Interviewer: This site mixes greasy side chains and exposed backbone with charged groups that are costly to bury unpaired, and a binder has to accommodate them all. The target is the UPF0102 protein E6H06_13790 from Bacteroidota.

Its sequence is: MASHNQLGKEAEQMAVNYLVEKGYEILHCNWRYSRYEIDIIGKKNNLLRIIEVKSLKTSDLRYPEESVTRKKFRFLLKAADEFLFQNQQYRHVQFDILSIVLHPEKEPEYFLIEDVFL

The starting design, an 80-residue minibinder, is: MKRVRIRPRGHVTLRPVREALKPYPGAEVELPLGPHSLTIEIDLPRSVSSEAVRRLAEELSRAFREQGAEVEVLEVDEDR

Computed backbone of the complex, before any changes:
């Protein structure tokens, strides 16, 4: 029986593999500093990408998406600001979301949405 | 407010949404993310004509389809 940490590591590896196939260069996984955390920091087309990964089993449906999404984006903005302060070679950043839906009987589904901060 | 709800499926960029909303500084956007797709919810000031709202929905649908996405239009505001 997989633990939450085990499943999270598997989902992280799936996300990295998928993003590399889509042309991303992965710079950091699980970047953490003080209270900030970013799932994946990558680069594509010479642009820094802050990627939030959501991994869902079909049995974990029905999250209240709106409140989590807004609060998470505000947190990611603050975390991205801190990363840019520490890495002054970067000037601009784009926010992407990768959703991975895990099925017990078929291949995972991937949904990559680029440039979500509007 | 008038509303557009649109759901692209697949690998997309939302840049067309940002571009299409430039004339509407009072627009509010939410991006509810479900287990199977992203829904884009756009609320527009009542002063925006119903025709402009419909044209916005058509413009976004076309832009996402040009990216190769399937597009479902869930709502184009009739009354808000």
């Amino acid at each position: 029986m997989a633990s939450h940490n085990q499943l999270g590591k598997e989902a992280e590896q799936m996300a990295v593999n998928y993003l590399v196939e889509k042309g991303y260069e992965i710079l950091h996984c699980n970047w953490r500093y003080s209270r900030y955390e970013i799932d994946i920091i990558g680069k594509k087309n010479n642009l820094l990408r802050i990627i939030e990964v959501k991994s869902l089993k079909t049995s974990d449906l029905r999250y209240p998406e709106e409140s989590v999404t807004r609060k998470k984006f505000r947190f990611l903005l603050k975390a991205a600001d801190e990363f840019l302060f520490q890495n002054q070679q970067y000037r601009h950043v784009q926010f992407d979301i990768l959703s991975i839906v895990l099925h017990p009987e078929k291949e995972p589904e991937y949904f990559l949405i680029e440039d979500v901060f509007l | 407010m008038k509303r557009v709800r649109i759901r692209p499926r697949g690998h997309v960029t939302l840049r067309p949404v940002r571009e299409a909303l430039k004339p509407y500084p009072g627009a509010e956007v939410e991006l509810p993310l479900g287990p199977h797709s992203l829904t884009i919810e756009i609320d527009l000031p009542r002063s925006v004509s119903s025709e402009a709202v419909r044209r916005l929905a058509e413009e976004l649908s076309r832009a996402f389809r040009e990216q190769g996405a399937e597009v479902e239009v869930l709502e184009v505001d009739e009354d808000r």

How is each candidate judged?

Designer: Against the baseline, meaning the best design so far, to which its substitutions are added. The structures and the changes in binding are all computed predictions, with nothing measured at the bench.

Interviewer: The first candidate puts H11L and P32V into the binder. How does it fare?

Designer: It ranks lower. In the baseline, loop residue H11 lies against target L112 and E114 and hydrogen-bonds to the latter, while P32, in the second strand, grazes target E66. Leucine cannot make that bond, but the candidate's placement is uncertain, and either substitution could be responsible.

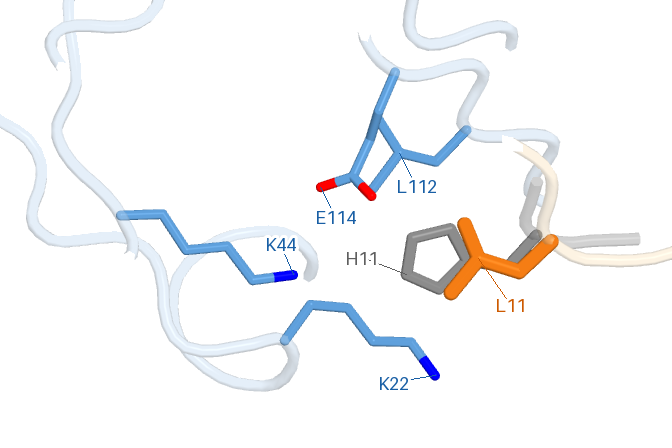
H11L near target K22, K44, L112 and E114, with the old side chain gray, the new one orange and target residues blue. Throughout, dashed lines are the polar contacts of just the one model drawn; the text counts only contacts that most of the models share.

Interviewer: What about H11R with H36G?

Designer: That comes out far behind. Binder H36, also in a loop, only brushes target E109 and F111, and the new complex cannot be modelled reliably. Arginine may be unwelcome near target K22 and K44, or glycine may loosen its loop.

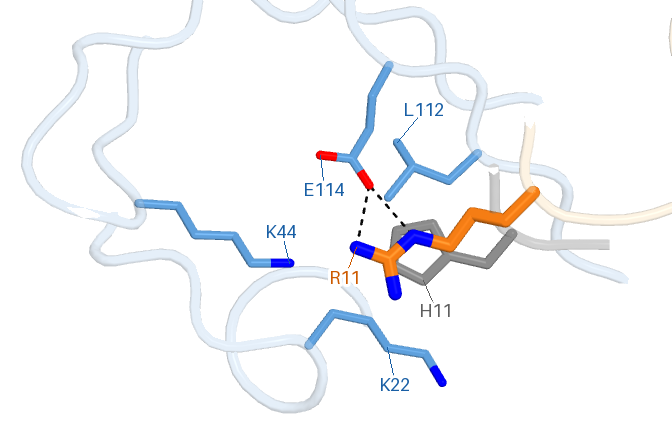
H11R with target K22, K44, L112 and E114.

Interviewer: And R15L together with L33H?

Designer: The pair falls behind in the prediction. It removes a salt bridge from R15, in the first helix, to target D115, along with a second-strand leucine resting against target K54 and I97. Either loss could matter, and no dependable structure shows what replaces them.

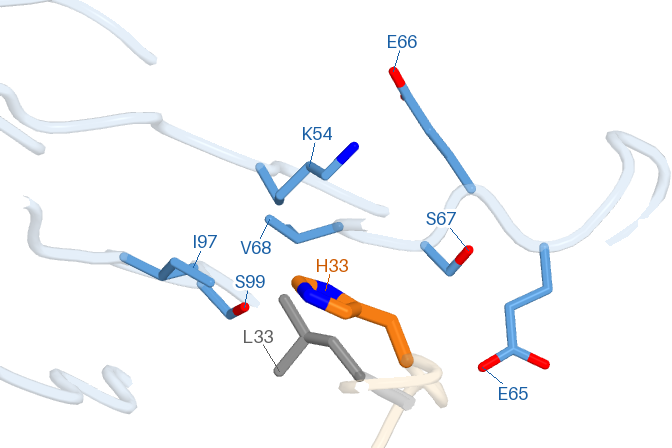
L33H among target K54, E66, V68, I97 and S99.

Interviewer: What does L33K do alone?

Designer: It also ranks lower, with no clear docking arrangement. Since the leucine touches target I97, I infer that a charged amine is a poor replacement in this partly hydrophobic spot.

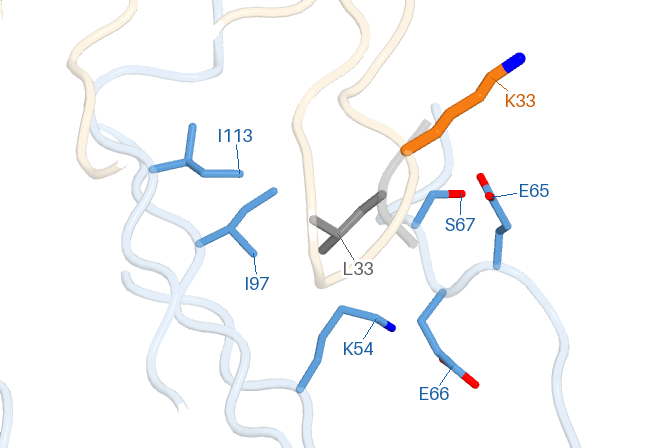
L33K beside target K54, E66, I97 and I113.

Interviewer: How about E30D, on the same binder strand?

Designer: It ranks about level, so the baseline stays. Glutamate skims target R70, and the shorter aspartate skims target T69 and R70, keeping the negative charge in a marginal contact.

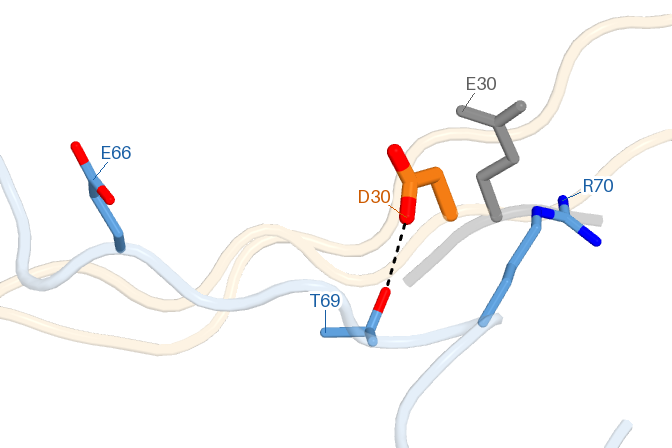
E30D near target E66, T69 and R70.

Interviewer: And E30F?

Designer: Phenylalanine comes out behind, and the binder's position becomes uncertain. With both acids tolerated, a negative or simply polar group may suit the neighborhood of target R70 better than an oily ring.

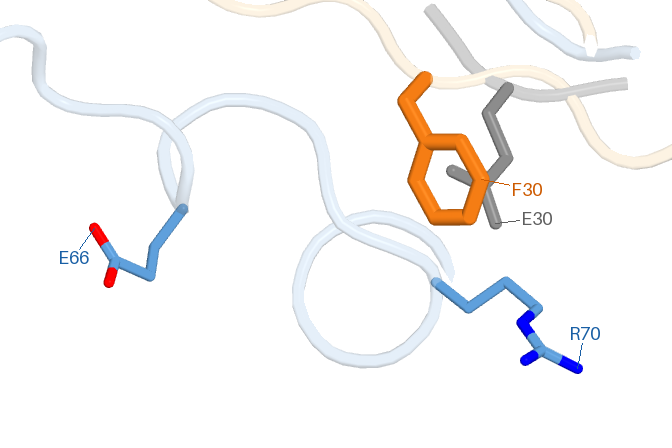
E30F near target E66 and R70.

Interviewer: What happens with L38H, in the binder's third strand?

Designer: The ranking hardly moves, and leucine is retained. Histidine trades contact with target I113 for F111, and binder G10 gains a backbone hydrogen bond to target L112. Binder L14, L33 and P35 lose contacts, so the changes may cancel.

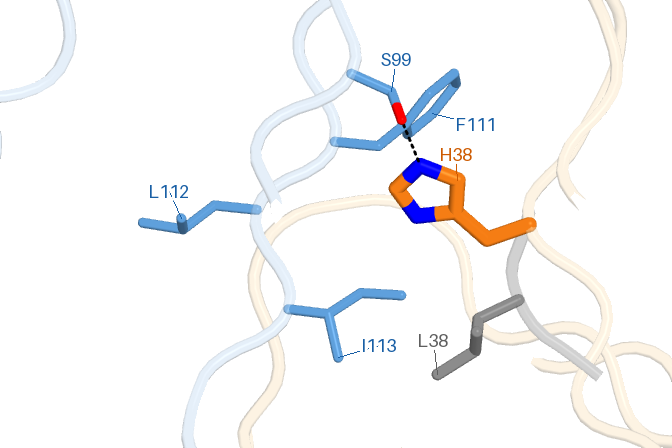
L38H with target S99, F111, L112 and I113.

Interviewer: And R18N, in the binder's first helix?

Designer: That candidate ranks lower. Arginine forms a salt bridge with target D115, hydrogen-bonds to the backbone of target F117 and leans on target L118. Short, neutral asparagine probably cannot do all that, although its modelled position is unreliable.

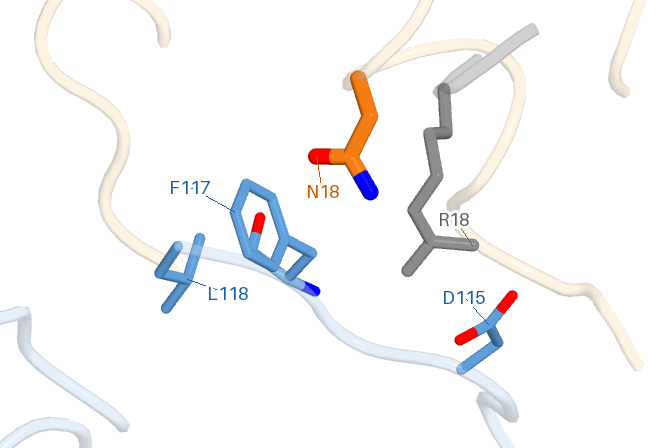
R18N beside target D115, F117 and L118.

Interviewer: What comes of P32F with H36R?

Designer: It comes out far ahead and becomes the baseline. Where proline only grazed target E66, F32 lies across the target's E65, E66 and S67 loop. R36 replaces histidine's faint contacts with a salt bridge to target E109. Elsewhere, binder R7 and T39 gain polar bonds to target E65 and binder L38 reaches target F111, though binder V12 and L14 lose some packing. Broader loop coverage and charge pairing are both plausible causes, but neither substitution is isolated.

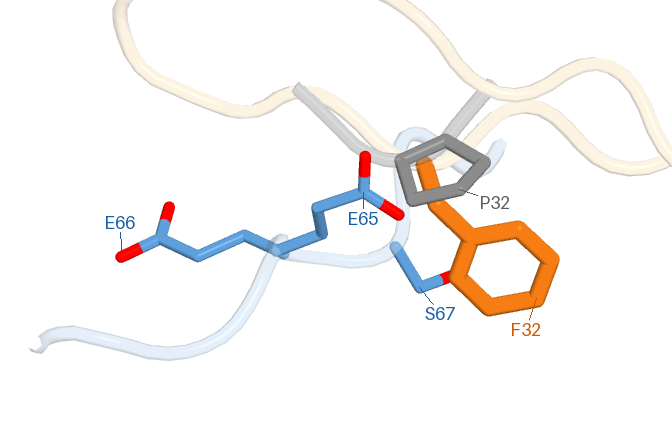
P32F against target E65, E66 and S67.

Interviewer: On that baseline, what does L33R do?

Designer: It ranks lower. Arginine keeps leucine's backbone bond to target E66 and contacts with target K54 and I97, and adds hydrogen bonds to target S99 and the L98 backbone. However, binder positions 33 and 38 lose target F111, which R36 now touches, and binder P35 loses its bond to S99. The new bonds may not repay the cost of burying a charge.

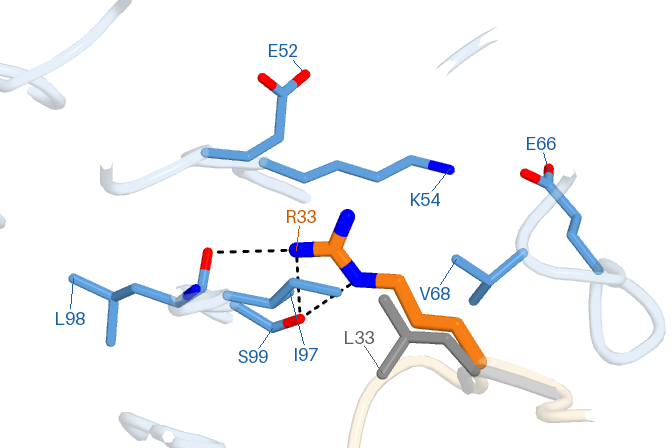
L33R among target K54, E66, I97, L98 and S99.

Interviewer: And L33F?

Designer: This one is behind too. The backbone bond and target I97 contact survive, while the ring exchanges target K54 and F111 for V68 and I113. Those contacts don't explain the drop, but the substitutions here together suggest that leucine's shape matters along with its hydrophobicity.

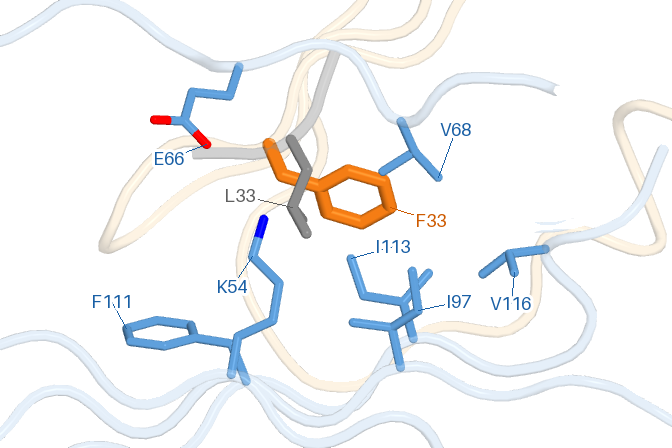
L33F among target K54, V68, I97, F111 and I113.

Interviewer: How does V12E with L38F turn out?

Designer: Far lower, without a trustworthy model of the complex. Binder loop residue V12 pairs its backbone with target L112 and E114, and L38 nestles against target F111 and I113. An acid near E114 could upset that pairing, or the larger ring could crowd its neighbors.

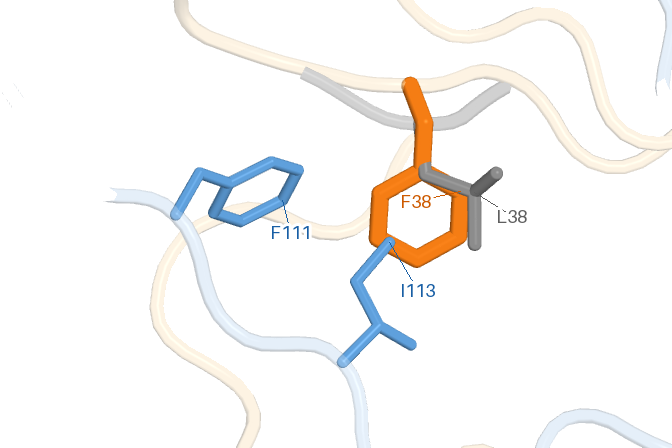
L38F beside target F111 and I113.

Interviewer: What about H11D?

Designer: It ranks higher and is carried forward. Aspartate gives up histidine's contacts with target E114 but stays against target L112 and hydrogen-bonds to its backbone. It also reaches the target's helix, touching and hydrogen-bonding to Y18 and forming a salt bridge with K22. A compact carboxylate seems well matched to these donors and the positive charge.

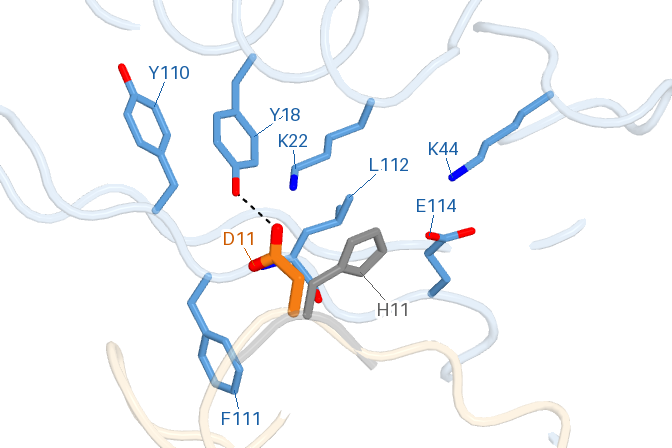
H11D with target Y18, K22, L112 and E114.

Interviewer: Does F32Y change anything?

Designer: It is roughly a tie, so F32 stays. Both rings rest on target E65 and S67, and the added hydroxyl finds no evident partner.

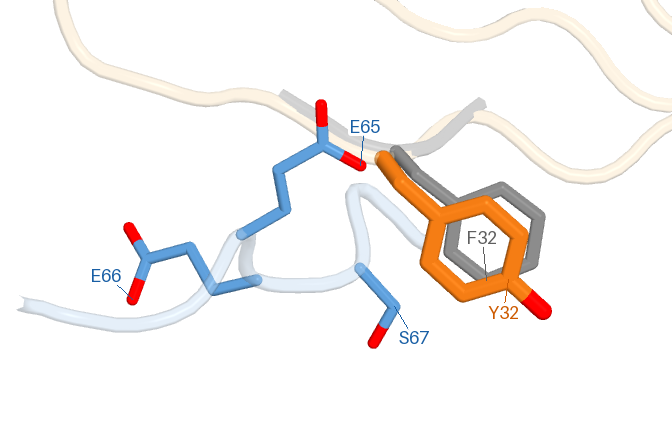
F32Y against target E65, E66 and S67.

Interviewer: And G10L, in the binder loop beside D11?

Designer: That lands far behind. Glycine and leucine each make only glancing contact with target F111, so the contacts offer no explanation. Perhaps the loop needs backbone angles that glycine adopts more easily.

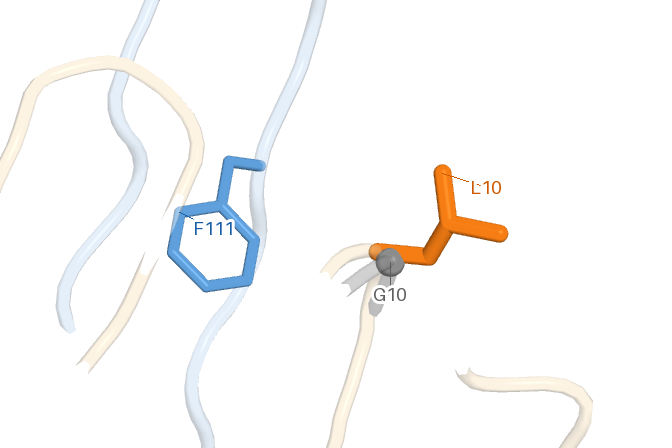
G10L near target F111.

Interviewer: What about L31V, in the binder's second strand?

Designer: It comes out about even and is not kept. Valine preserves the backbone bond and packing with target V68 but loses target V116, while binder L14 gains target L118 and binder E30 bonds to target S67. The backbone pairing may matter more than side-chain reach.

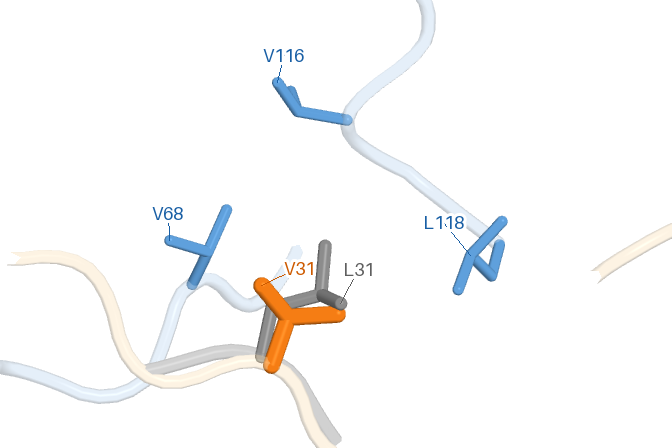
L31V with target V68, V116 and L118.

Interviewer: How do D11Y and T13Q do together?

Designer: They rank much lower. Tyrosine contacts target L112 and E114 as histidine did, giving up the bonds to target Y18, K22 and the L112 backbone. Q13, in the same loop, sits more firmly against target E114 than threonine does. I suspect the lost aspartate, though glutamine could contribute.

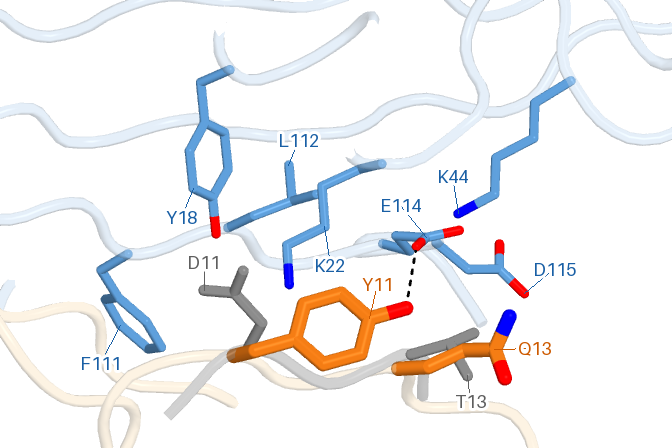
D11Y and T13Q near target Y18, K22, L112, E114 and D115.

Interviewer: And D11I with P35I?

Designer: The prediction puts that far behind as well. I11 retains only packing against target L112. In the other loop, proline touches target L56 and bonds through its backbone to target S99, whereas I35 touches target V101. Binder L33 also loses target V68 and I97. Both substitutions remove polar bonds, so both may share the blame.

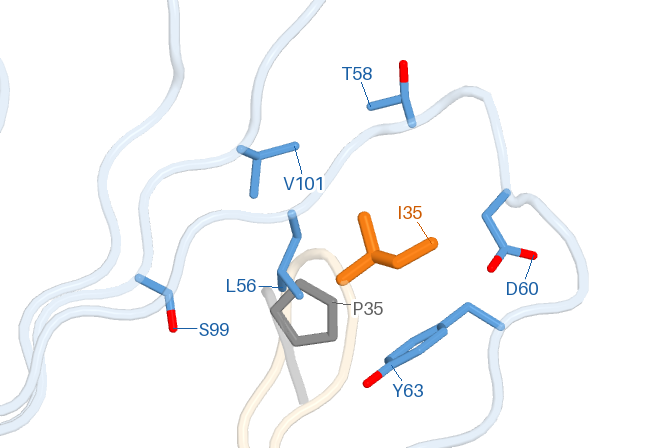
P35I among target L56, Y63, S99 and V101.

Interviewer: What about V29F with S37R?

Designer: It ranks below the baseline. In the second strand, F29 adds target F117 to valine's contact with target L118. In the third, R37 turns serine's hydrogen bond with target E65 into a salt bridge. These apparent gains leave the result unexplained, though binder L33 loses target V68, which might reflect crowding.

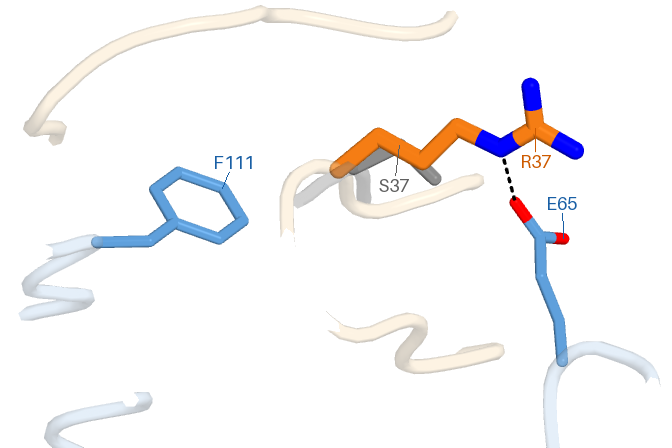
S37R near target E65 and F111.

Interviewer: Which design is best overall?

Designer: The one carrying H11D, P32F and H36R. It ranks far above the start, and its interface is predicted with confidence.

Its sequence is: MKRVRIRPRGDVTLRPVREALKPYPGAEVELFLGPRSLTIEIDLPRSVSSEAVRRLAEELSRAFREQGAEVEVLEVDEDR

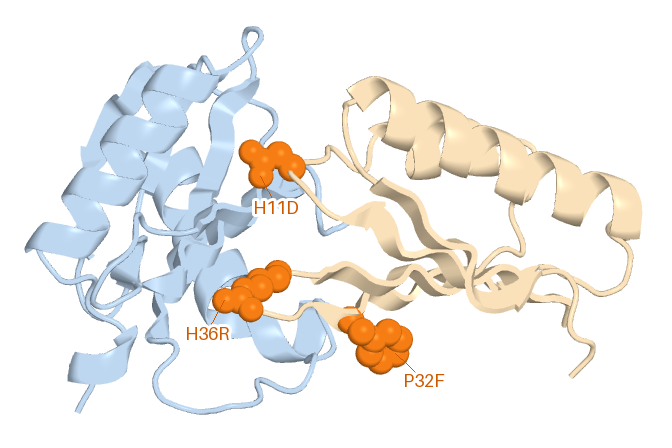
The final complex, with the target pale blue, the binder pale orange and side chains that differ from the start as orange spheres.

Interviewer: So what does this target want from a binder?

Designer: The predictions favor backbone pairing around a hydrophobic center. Binder V12 and L14 pair with the target strand carrying L112 and E114, while binder L31 and L33 pair with target V68 and E66. Leucine is preferred at 33, against target V68, I97 and F111, and binder V17 and V29 cover target L118.

Around that center, they favor matched charges: aspartate at binder position 11 for target Y18 and K22, and arginine at binder position 18 for target D115. An aromatic ring at 32 over the target's E65 loop and arginine at 36 facing target E109 are favored as a pair. Tyrosine at 32, valine at 31, aspartate at 30 and histidine at 38 appear tolerated on the baselines where they occur.

They disfavor positive charges or rings at binder position 33, phenylalanine at 30, asparagine at 18 and leucine in place of G10. Hydrophobic or positive residues at 11 also look risky, though that evidence comes only from paired substitutions. Extra contacts alone do not ensure better predicted binding when the side chain's size or charge fits its surroundings poorly.